# Shaping a nanobody against thioredoxin

The starting design is a 122-residue nanobody with no well-defined placement on its target, the small redox protein thioredoxin. All structures here are computed, so every effect on binding is a prediction rather than a measurement.

Target sequence: MESAESFRETVASNDRVVVDYFADWCGPCEQQTPILEELAGTVDAPVLGVDTDEHNDLAAEAGVRSIPTVAVYHDGEEVERFVGVTGADEIRAALA

Starting nanobody: QVQLQESGGGLVQAGGSLRLSCAASGSTSSIYRMGWYRQAPGKEREFVATINKYLSTYYADSVKGRFTISRDNAKNTVYLQMNSLKPEDTAVYYCAVRESSSGIFIYGFSYWGQGTQVTVSS

Modelled complex:
């Protein structure tokens, strides 16, 4: 509950946010993780991870139907969504 | 709770090799990923390589084929083998560690080492 509330507040209160929706059983999500580590180390935006099995409410609110999904937010609004393993350059471009 | 100690930096001629080490101590049982970043003077910090506790690796394009990250989970130590070094590899190299968290977390690294200087002369 506090984690989901903190998540919603972070998305709402930052100029730019990246969210990765994942699950532990998801093989391709393992490939996405290091890409997001690269991104997080090189951009100012918070890069968040949501385990969809532990937080199916957040996944449902975002309309996430397959994983991994990377969503990019500007000023609290989703501006782009990537389904499947997505490279750092594509995500970085969506943050611009 | 997690302290990081880098070693292995130094001065090397172009084409040479160095091996960096970073030992984690303290509350290390939840360390999920370890990685290396670098920062050259006047530039932003850039990603170099990362490895998770299952030994899956990922590299920046600029170092692929030249650098190898590895990890000893028993010693909570991460290594960066740097071969075929170029002057543009000159930077302070930082070790970083991310603990696992429940359900919702922030990517990036919760703990950073103090850095070790690598200088590659032409």
């Amino acid at each position: 509950m506090e984690s989901a509330e903190s998540f919603r507040e972070t998305v709402a209160s930052n100029d730019r946010v990246v969210v990765d929706y994942f699950a532990d059983w998801c093989g391709p999500c393992e490939q996405q993780t290091p890409i997001l580590e690269e991104l997080a180390g090189t951009v100012d935006a918070p890069v968040l991870g949501v385990d969809t099995d532990e937080h199916n409410d957040l996944a449902a609110e975002a309309g996430v139907r397959s994983i991994p999904t990377v969503a990019v937010y500007h000023d609290g609004e989703e501006v782009e969504r990537f389904v499947g393993v997505t490279g750092a350059d594509e995500i970085r471009a969506a943050l611009a | 709770q997690v302290q990081l100690q880098e070693s292995g930096g130094g001065l090397v001629q172009a084409g040479g090799s160095l091996r960096l080490s970073c030992a984690a101590s303290g509350s290390t049982s939840s360390i999920y990923r370890m990685g290396w970043y670098r920062q050259a003077p006047g530039k932003e910090r850039e990603f170099v390589a990362t490895i998770n506790k299952y030994l899956s690796t990922y590299y920046a394009d600029s170092v692929k084929g030249r650098f190898t990250i590895s990890r000893d989970n028993a010693k909570n130590t991460v290594y960066l083998q740097m071969n075929s070094l170029k002057p543009e590899d000159t930077a302070v190299y930082y070790c970083a560690v991310r603990e696992s968290s429940s359900g919702i977390f922030i990517y990036g690294f919760s703990y950073w080492g103090q850095g070790t200087q690598v200088t590659v002369s032409s």

Numbering is sequential along each chain, not by an antibody scheme. Each variant is made from, and compared with, the best design so far, called the template.

## Side chains of CDR2 and CDR3

Q: What does I104L do in the nanobody's CDR3, where I104 has no established partners?

A: Predicted affinity is about the same, and the template stays. Rearranging this hydrophobic side chain leaves the placement unresolved.

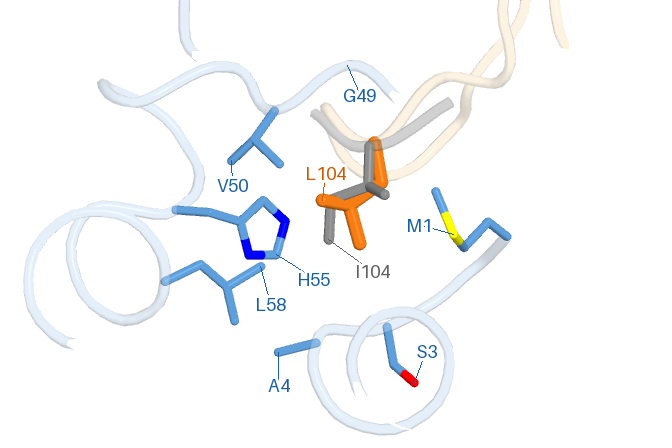
I104L near target M1, V50 and H55, with the old side chain gray, the new one orange and target residues blue. Throughout, dashed lines are the polar contacts of just the one model drawn; the description keeps to bonds found in a majority of the models.

Q: What about Y58R/I104R/Y107V, at CDR2 and CDR3 positions with no assignable contacts?

A: This variant is expected to be a weaker binder. It also lacks a clear placement, so contacts cannot explain the decline.

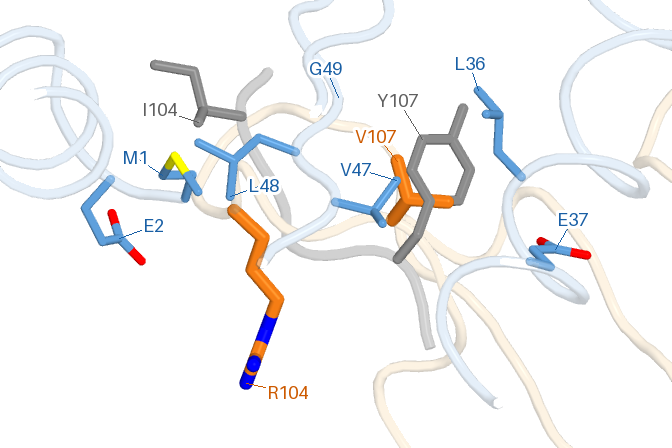
I104R and Y107V with target M1, E2, L36 and V47.

Q: Does Y58F, removing a hydroxyl from the still unplaced CDR2, matter?

A: Expected affinity hardly moves, and the substitution is not kept. No definite binding site emerges.

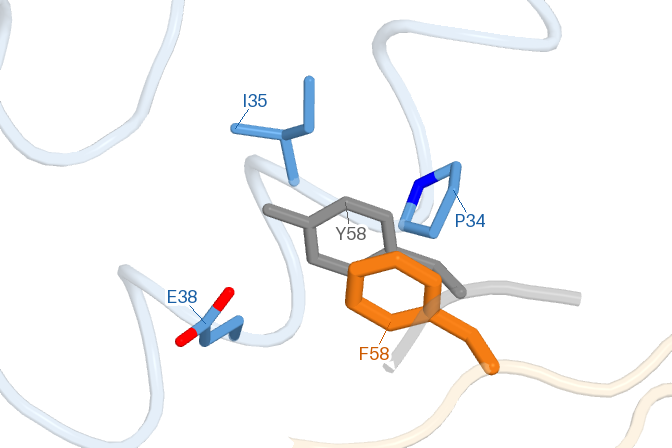
Y58F beside target P34, I35 and E38.

Q: And Y58I, which trades the same tyrosine for a branched aliphatic residue?

A: It is predicted to boost binding and becomes the template. The nanobody now settles in place, with I58 against target W25. A compact hydrophobic group may fit beside that indole better than an aromatic ring does.

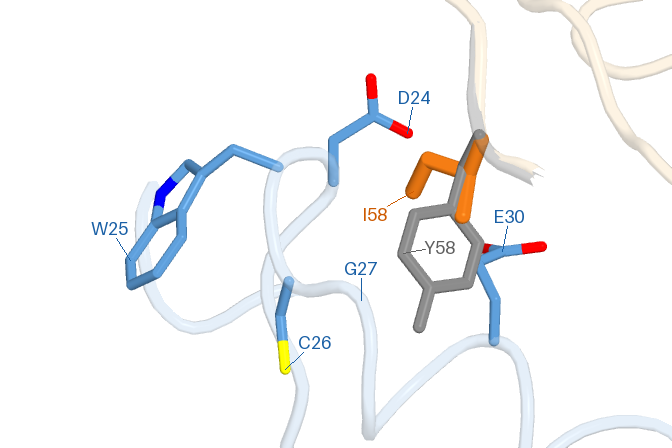
Y58I near target W25, G27 and E30, with the old binder laid onto the new pose.

## CDR3 and the target's strand

Q: Binder F105 rests on target F22 and G49, pairing backbones with G49. How does F105I fare?

A: Predicted affinity is lower, and the placement becomes uncertain. This template may depend on the ring's broad surface to stay seated.

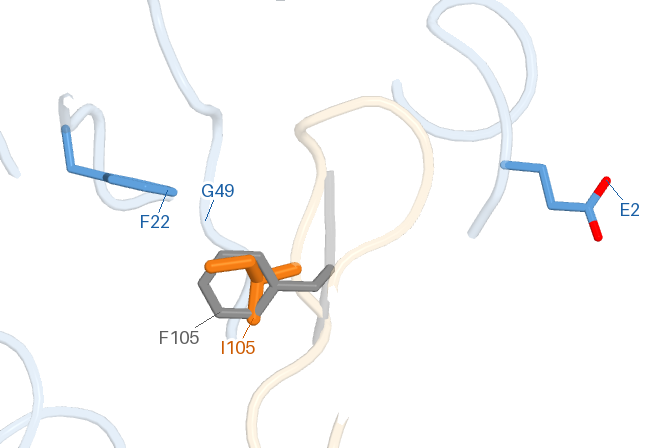
F105I with target E2, F22 and G49.

Q: Binder Y107 hydrogen-bonds to target D20, pairs backbones with V47, and also contacts T33, L36, E37, L48 and G49. What follows from Y107W?

A: The substitution is expected to reduce affinity. No reliable arrangement remains, perhaps because this version of the loop cannot accommodate a larger ring lacking the hydroxyl.

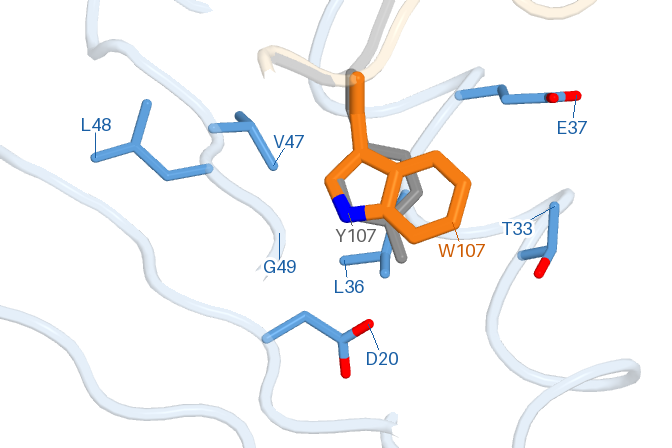
Y107W among target D20, L36, E37 and V47.

Q: What if Y107W/F109M also replaces binder F109, which only grazes target E37?

A: The pair is predicted to diminish binding, leaving the complex poorly defined. A flexible methionine apparently does not compensate for the tryptophan.

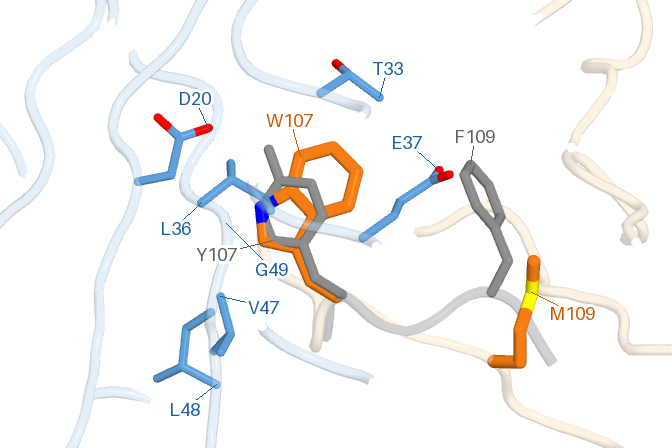
Y107W/F109M near target T33, L36, E37 and V47.

Q: Binder I104 now nestles among target S3, F7, H55 and L58. What does I104L do here?

A: It is expected to give a weaker binder, without a settled position. Moving the side chain's branch point may disturb the fit in this template.

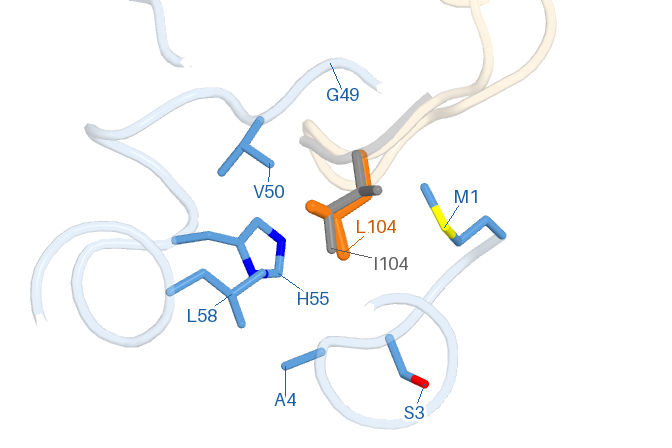
I104L with target S3, V50, H55 and L58.

Q: Binder S102 hydrogen-bonds to the backbone of target E2, and its own backbone bonds to target H55. What comes of S102D?

A: Predicted affinity is lower, and the docking is unclear. Aspartate cannot donate a hydrogen bond as serine does, and nearby target acids may repel it.

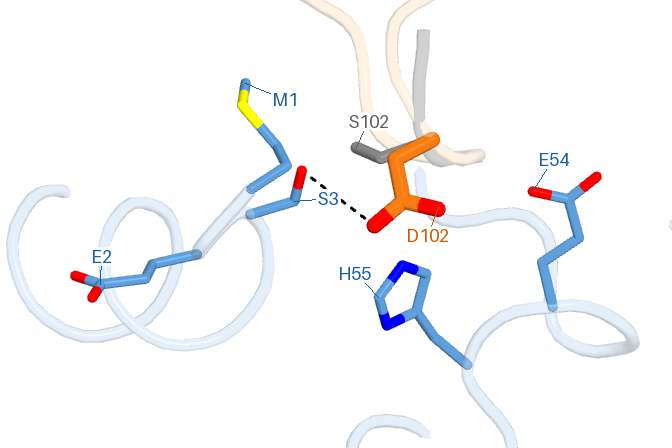
S102D beside target E2, E54 and H55.

## CDR1 and the middle of CDR3

Q: Binder Y32 lies against and hydrogen-bonds to target D24, Y107 spans the target's helix and strand, and the G108 backbone bonds to target E37. How does Y32N/Y107W/G108P compare?

A: It is expected to enhance affinity, and all three substitutions carry forward. Binder N32 only brushes target D24, and P108 skims target E37 and A40. W107 contacts target T33, L36, E37 and V47, keeping the backbone pairing but losing the D20 bond. The binder's S110 backbone gains a bond to E37.

Proline may stiffen the loop in a shape that suits tryptophan, although no single substitution can be credited.

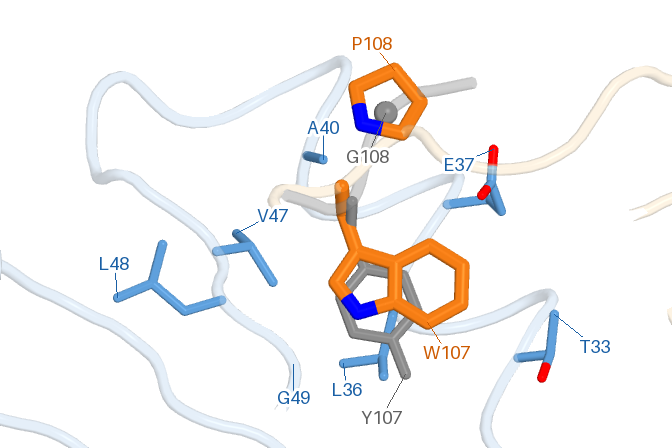
Y107W and G108P with target T33, L36, E37, A40 and V47.

Q: With binder N32 just reaching target D24, and I104 touching target M1, S3, F7, H55 and L58, what does N32H/I104L bring?

A: Predicted affinity is higher, making this the template. H32 restores close contact and a hydrogen bond with D24, while L104 exchanges target L58 for V50. The regained bond is a plausible reason, since I104L alone did not help earlier templates, but the effects are not separated here.

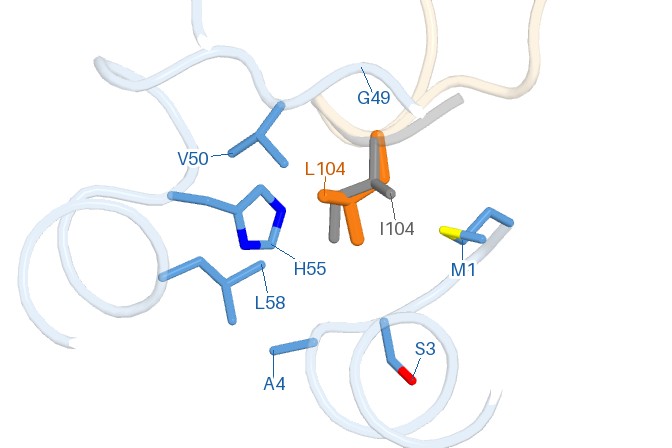
I104L amid target M1, S3, V50 and H55.

## Around the target's acidic surface

Q: Binder R98 forms a salt bridge with target E30, P108 lightly meets target E37 and A40, and S110 bonds to E37 through backbone and side chain. What happens with R98E/P108Q/S110Q?

A: The variant is expected to be a much weaker binder, with no dependable placement. Putting a negative charge opposite E30 is a likely cause, though losing the proline or serine could also contribute.

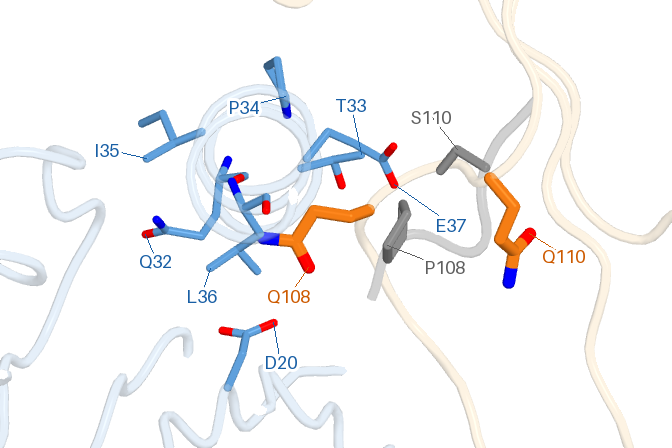
P108Q and S110Q near target T33, P34 and E37, with the variant laid onto the earlier design's pose.

Q: T50 in the binder's CDR2 makes only glancing contact with target E30. What is the effect of T50H?

A: It is predicted to diminish binding sharply. H50 presses against and hydrogen-bonds to E30, and binder R33 gains contact with target D24. However, binder H32 loses its packing against D24, as does I58 against E30. The bulkier residue probably displaces useful neighbors.

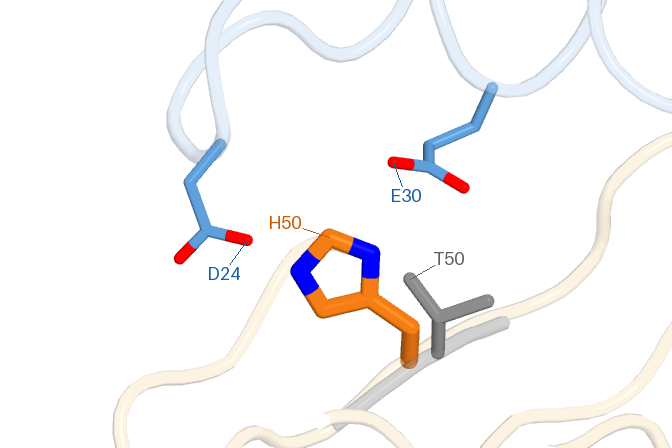
T50H with target D24 and E30.

## The flanks of the interface

Q: Binder S102 now bonds to the target's M1 backbone and to H55. How does S102Y perform?

A: Predicted affinity is far lower, and the nanobody's position is no longer clear. Together with the aspartate result, this suggests the site needs a small, neutral hydrogen-bond donor.

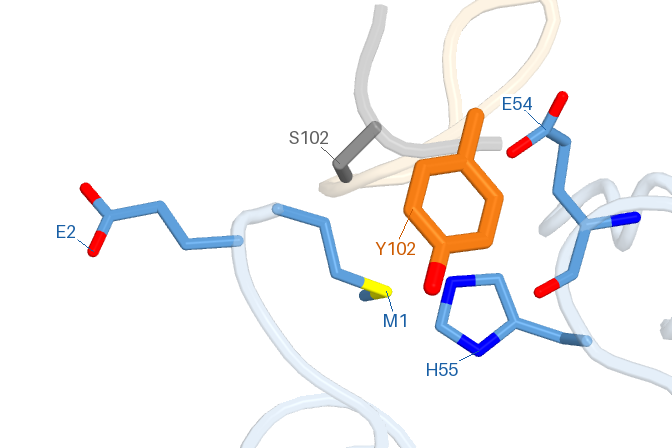
S102Y near target M1, E2 and H55, with the variant laid onto the earlier design's pose.

Q: Binder I58 sits against target W25, G27 and E30. What does I58R change?

A: It is expected to reduce affinity greatly, and no convincing complex forms. Although E30 offers an opposite charge, a long, charged arginine seems a poor replacement for compact hydrophobic contact.

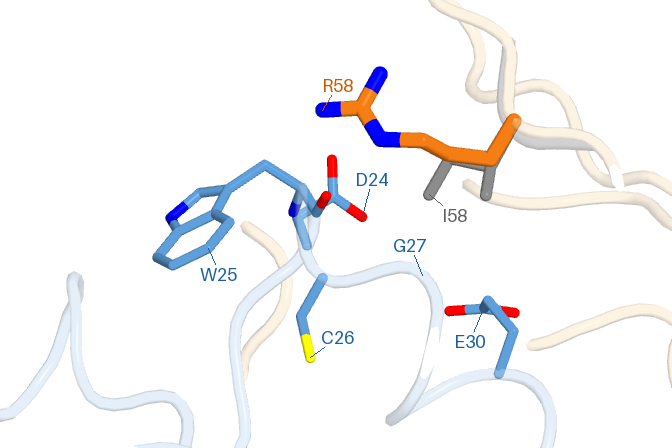
I58R near target W25, G27 and E30, with the variant laid onto the earlier design's pose.

## CDR3 between strand and helix

Q: Binder F105 still lies on target F22 and G49, with its backbone bonded to G49. What does F105I do in the current template?

A: This variant is expected to be a much stronger binder and becomes the template. I105 keeps the same partners and backbone bond, so contacts alone do not explain the gain. Isoleucine favors extended strands, which may pay off only once the surrounding loop has changed; the same substitution lowered predicted affinity earlier.

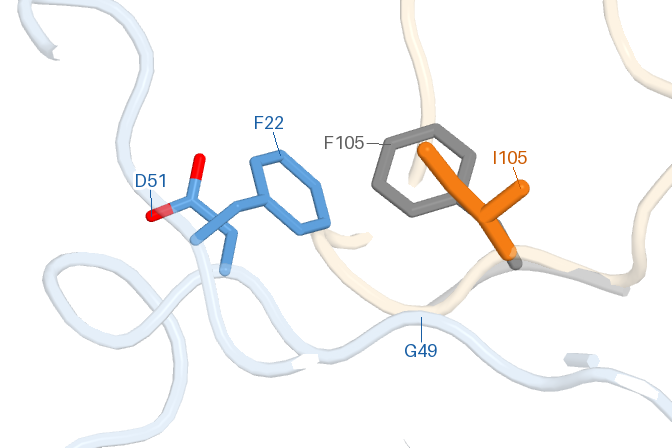
F105I against target F22, G49 and D51.

Q: Binder S110 holds target E37 through both its hydroxyl and its backbone. What results from S110K?

A: Predicted affinity is much lower. K110 instead forms salt bridges with target D24 and E30, and binder R98 gains contact with target F22 and a bridge to D24. Meanwhile, binder H32 loses its packing against D24, R33 its bond to the D24 backbone, and Y37 its bond to E30. The lysine appears to pull the interface into a less favorable arrangement.

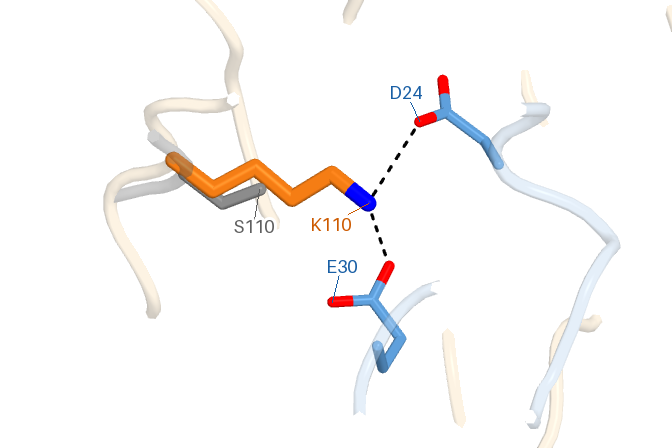
S110K with target D24 and E30, with the old binder laid onto the new pose.

## The whole interface

The best design carries Y32H/Y58I/I104L/F105I/Y107W/G108P. Its modeled interface is well defined, and its predicted affinity is far higher than the starting design's.

Final nanobody: QVQLQESGGGLVQAGGSLRLSCAASGSTSSIHRMGWYRQAPGKEREFVATINKYLSTIYADSVKGRFTISRDNAKNTVYLQMNSLKPEDTAVYYCAVRESSSGLIIWPFSYWGQGTQVTVSS

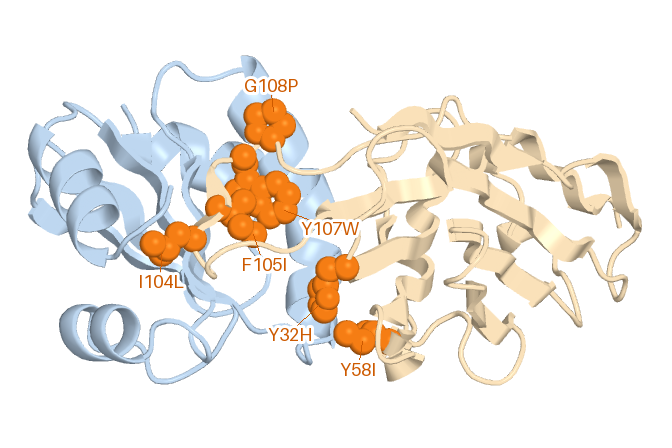
The final complex, with the target pale blue, the binder pale orange and side chains that differ from the start as orange spheres.

The predictions favor a CDR3 that runs along the target's strand, with binder G103, I105 and W107 pairing backbones with target D51, G49 and V47. Hydrophobic side chains accompany this pairing: L104 by target F7 and V50, I105 on F22, I106 on M1 and L48, and W107 against the helix at L36. These preferences depend on context, since L104, I105 and W107 appear in improved designs only alongside P108 and a replacement for Y32.

Elsewhere, the models favor a compact aliphatic residue at binder position 58 against target W25, and small serines at 102 and 110. Target D24 and E30 take polar and basic partners from binder H32, R33, Y37, N52 and R98, while framework R45, F47 and W112 lean on the helix.

The predictions argue against bulk at binder positions 50 and 102, acid at 102 and probably 98, arginine at 58, and lysine at 110. On this acidic target, a new hydrogen bond or salt bridge can lower predicted affinity when existing contacts are lost in exchange.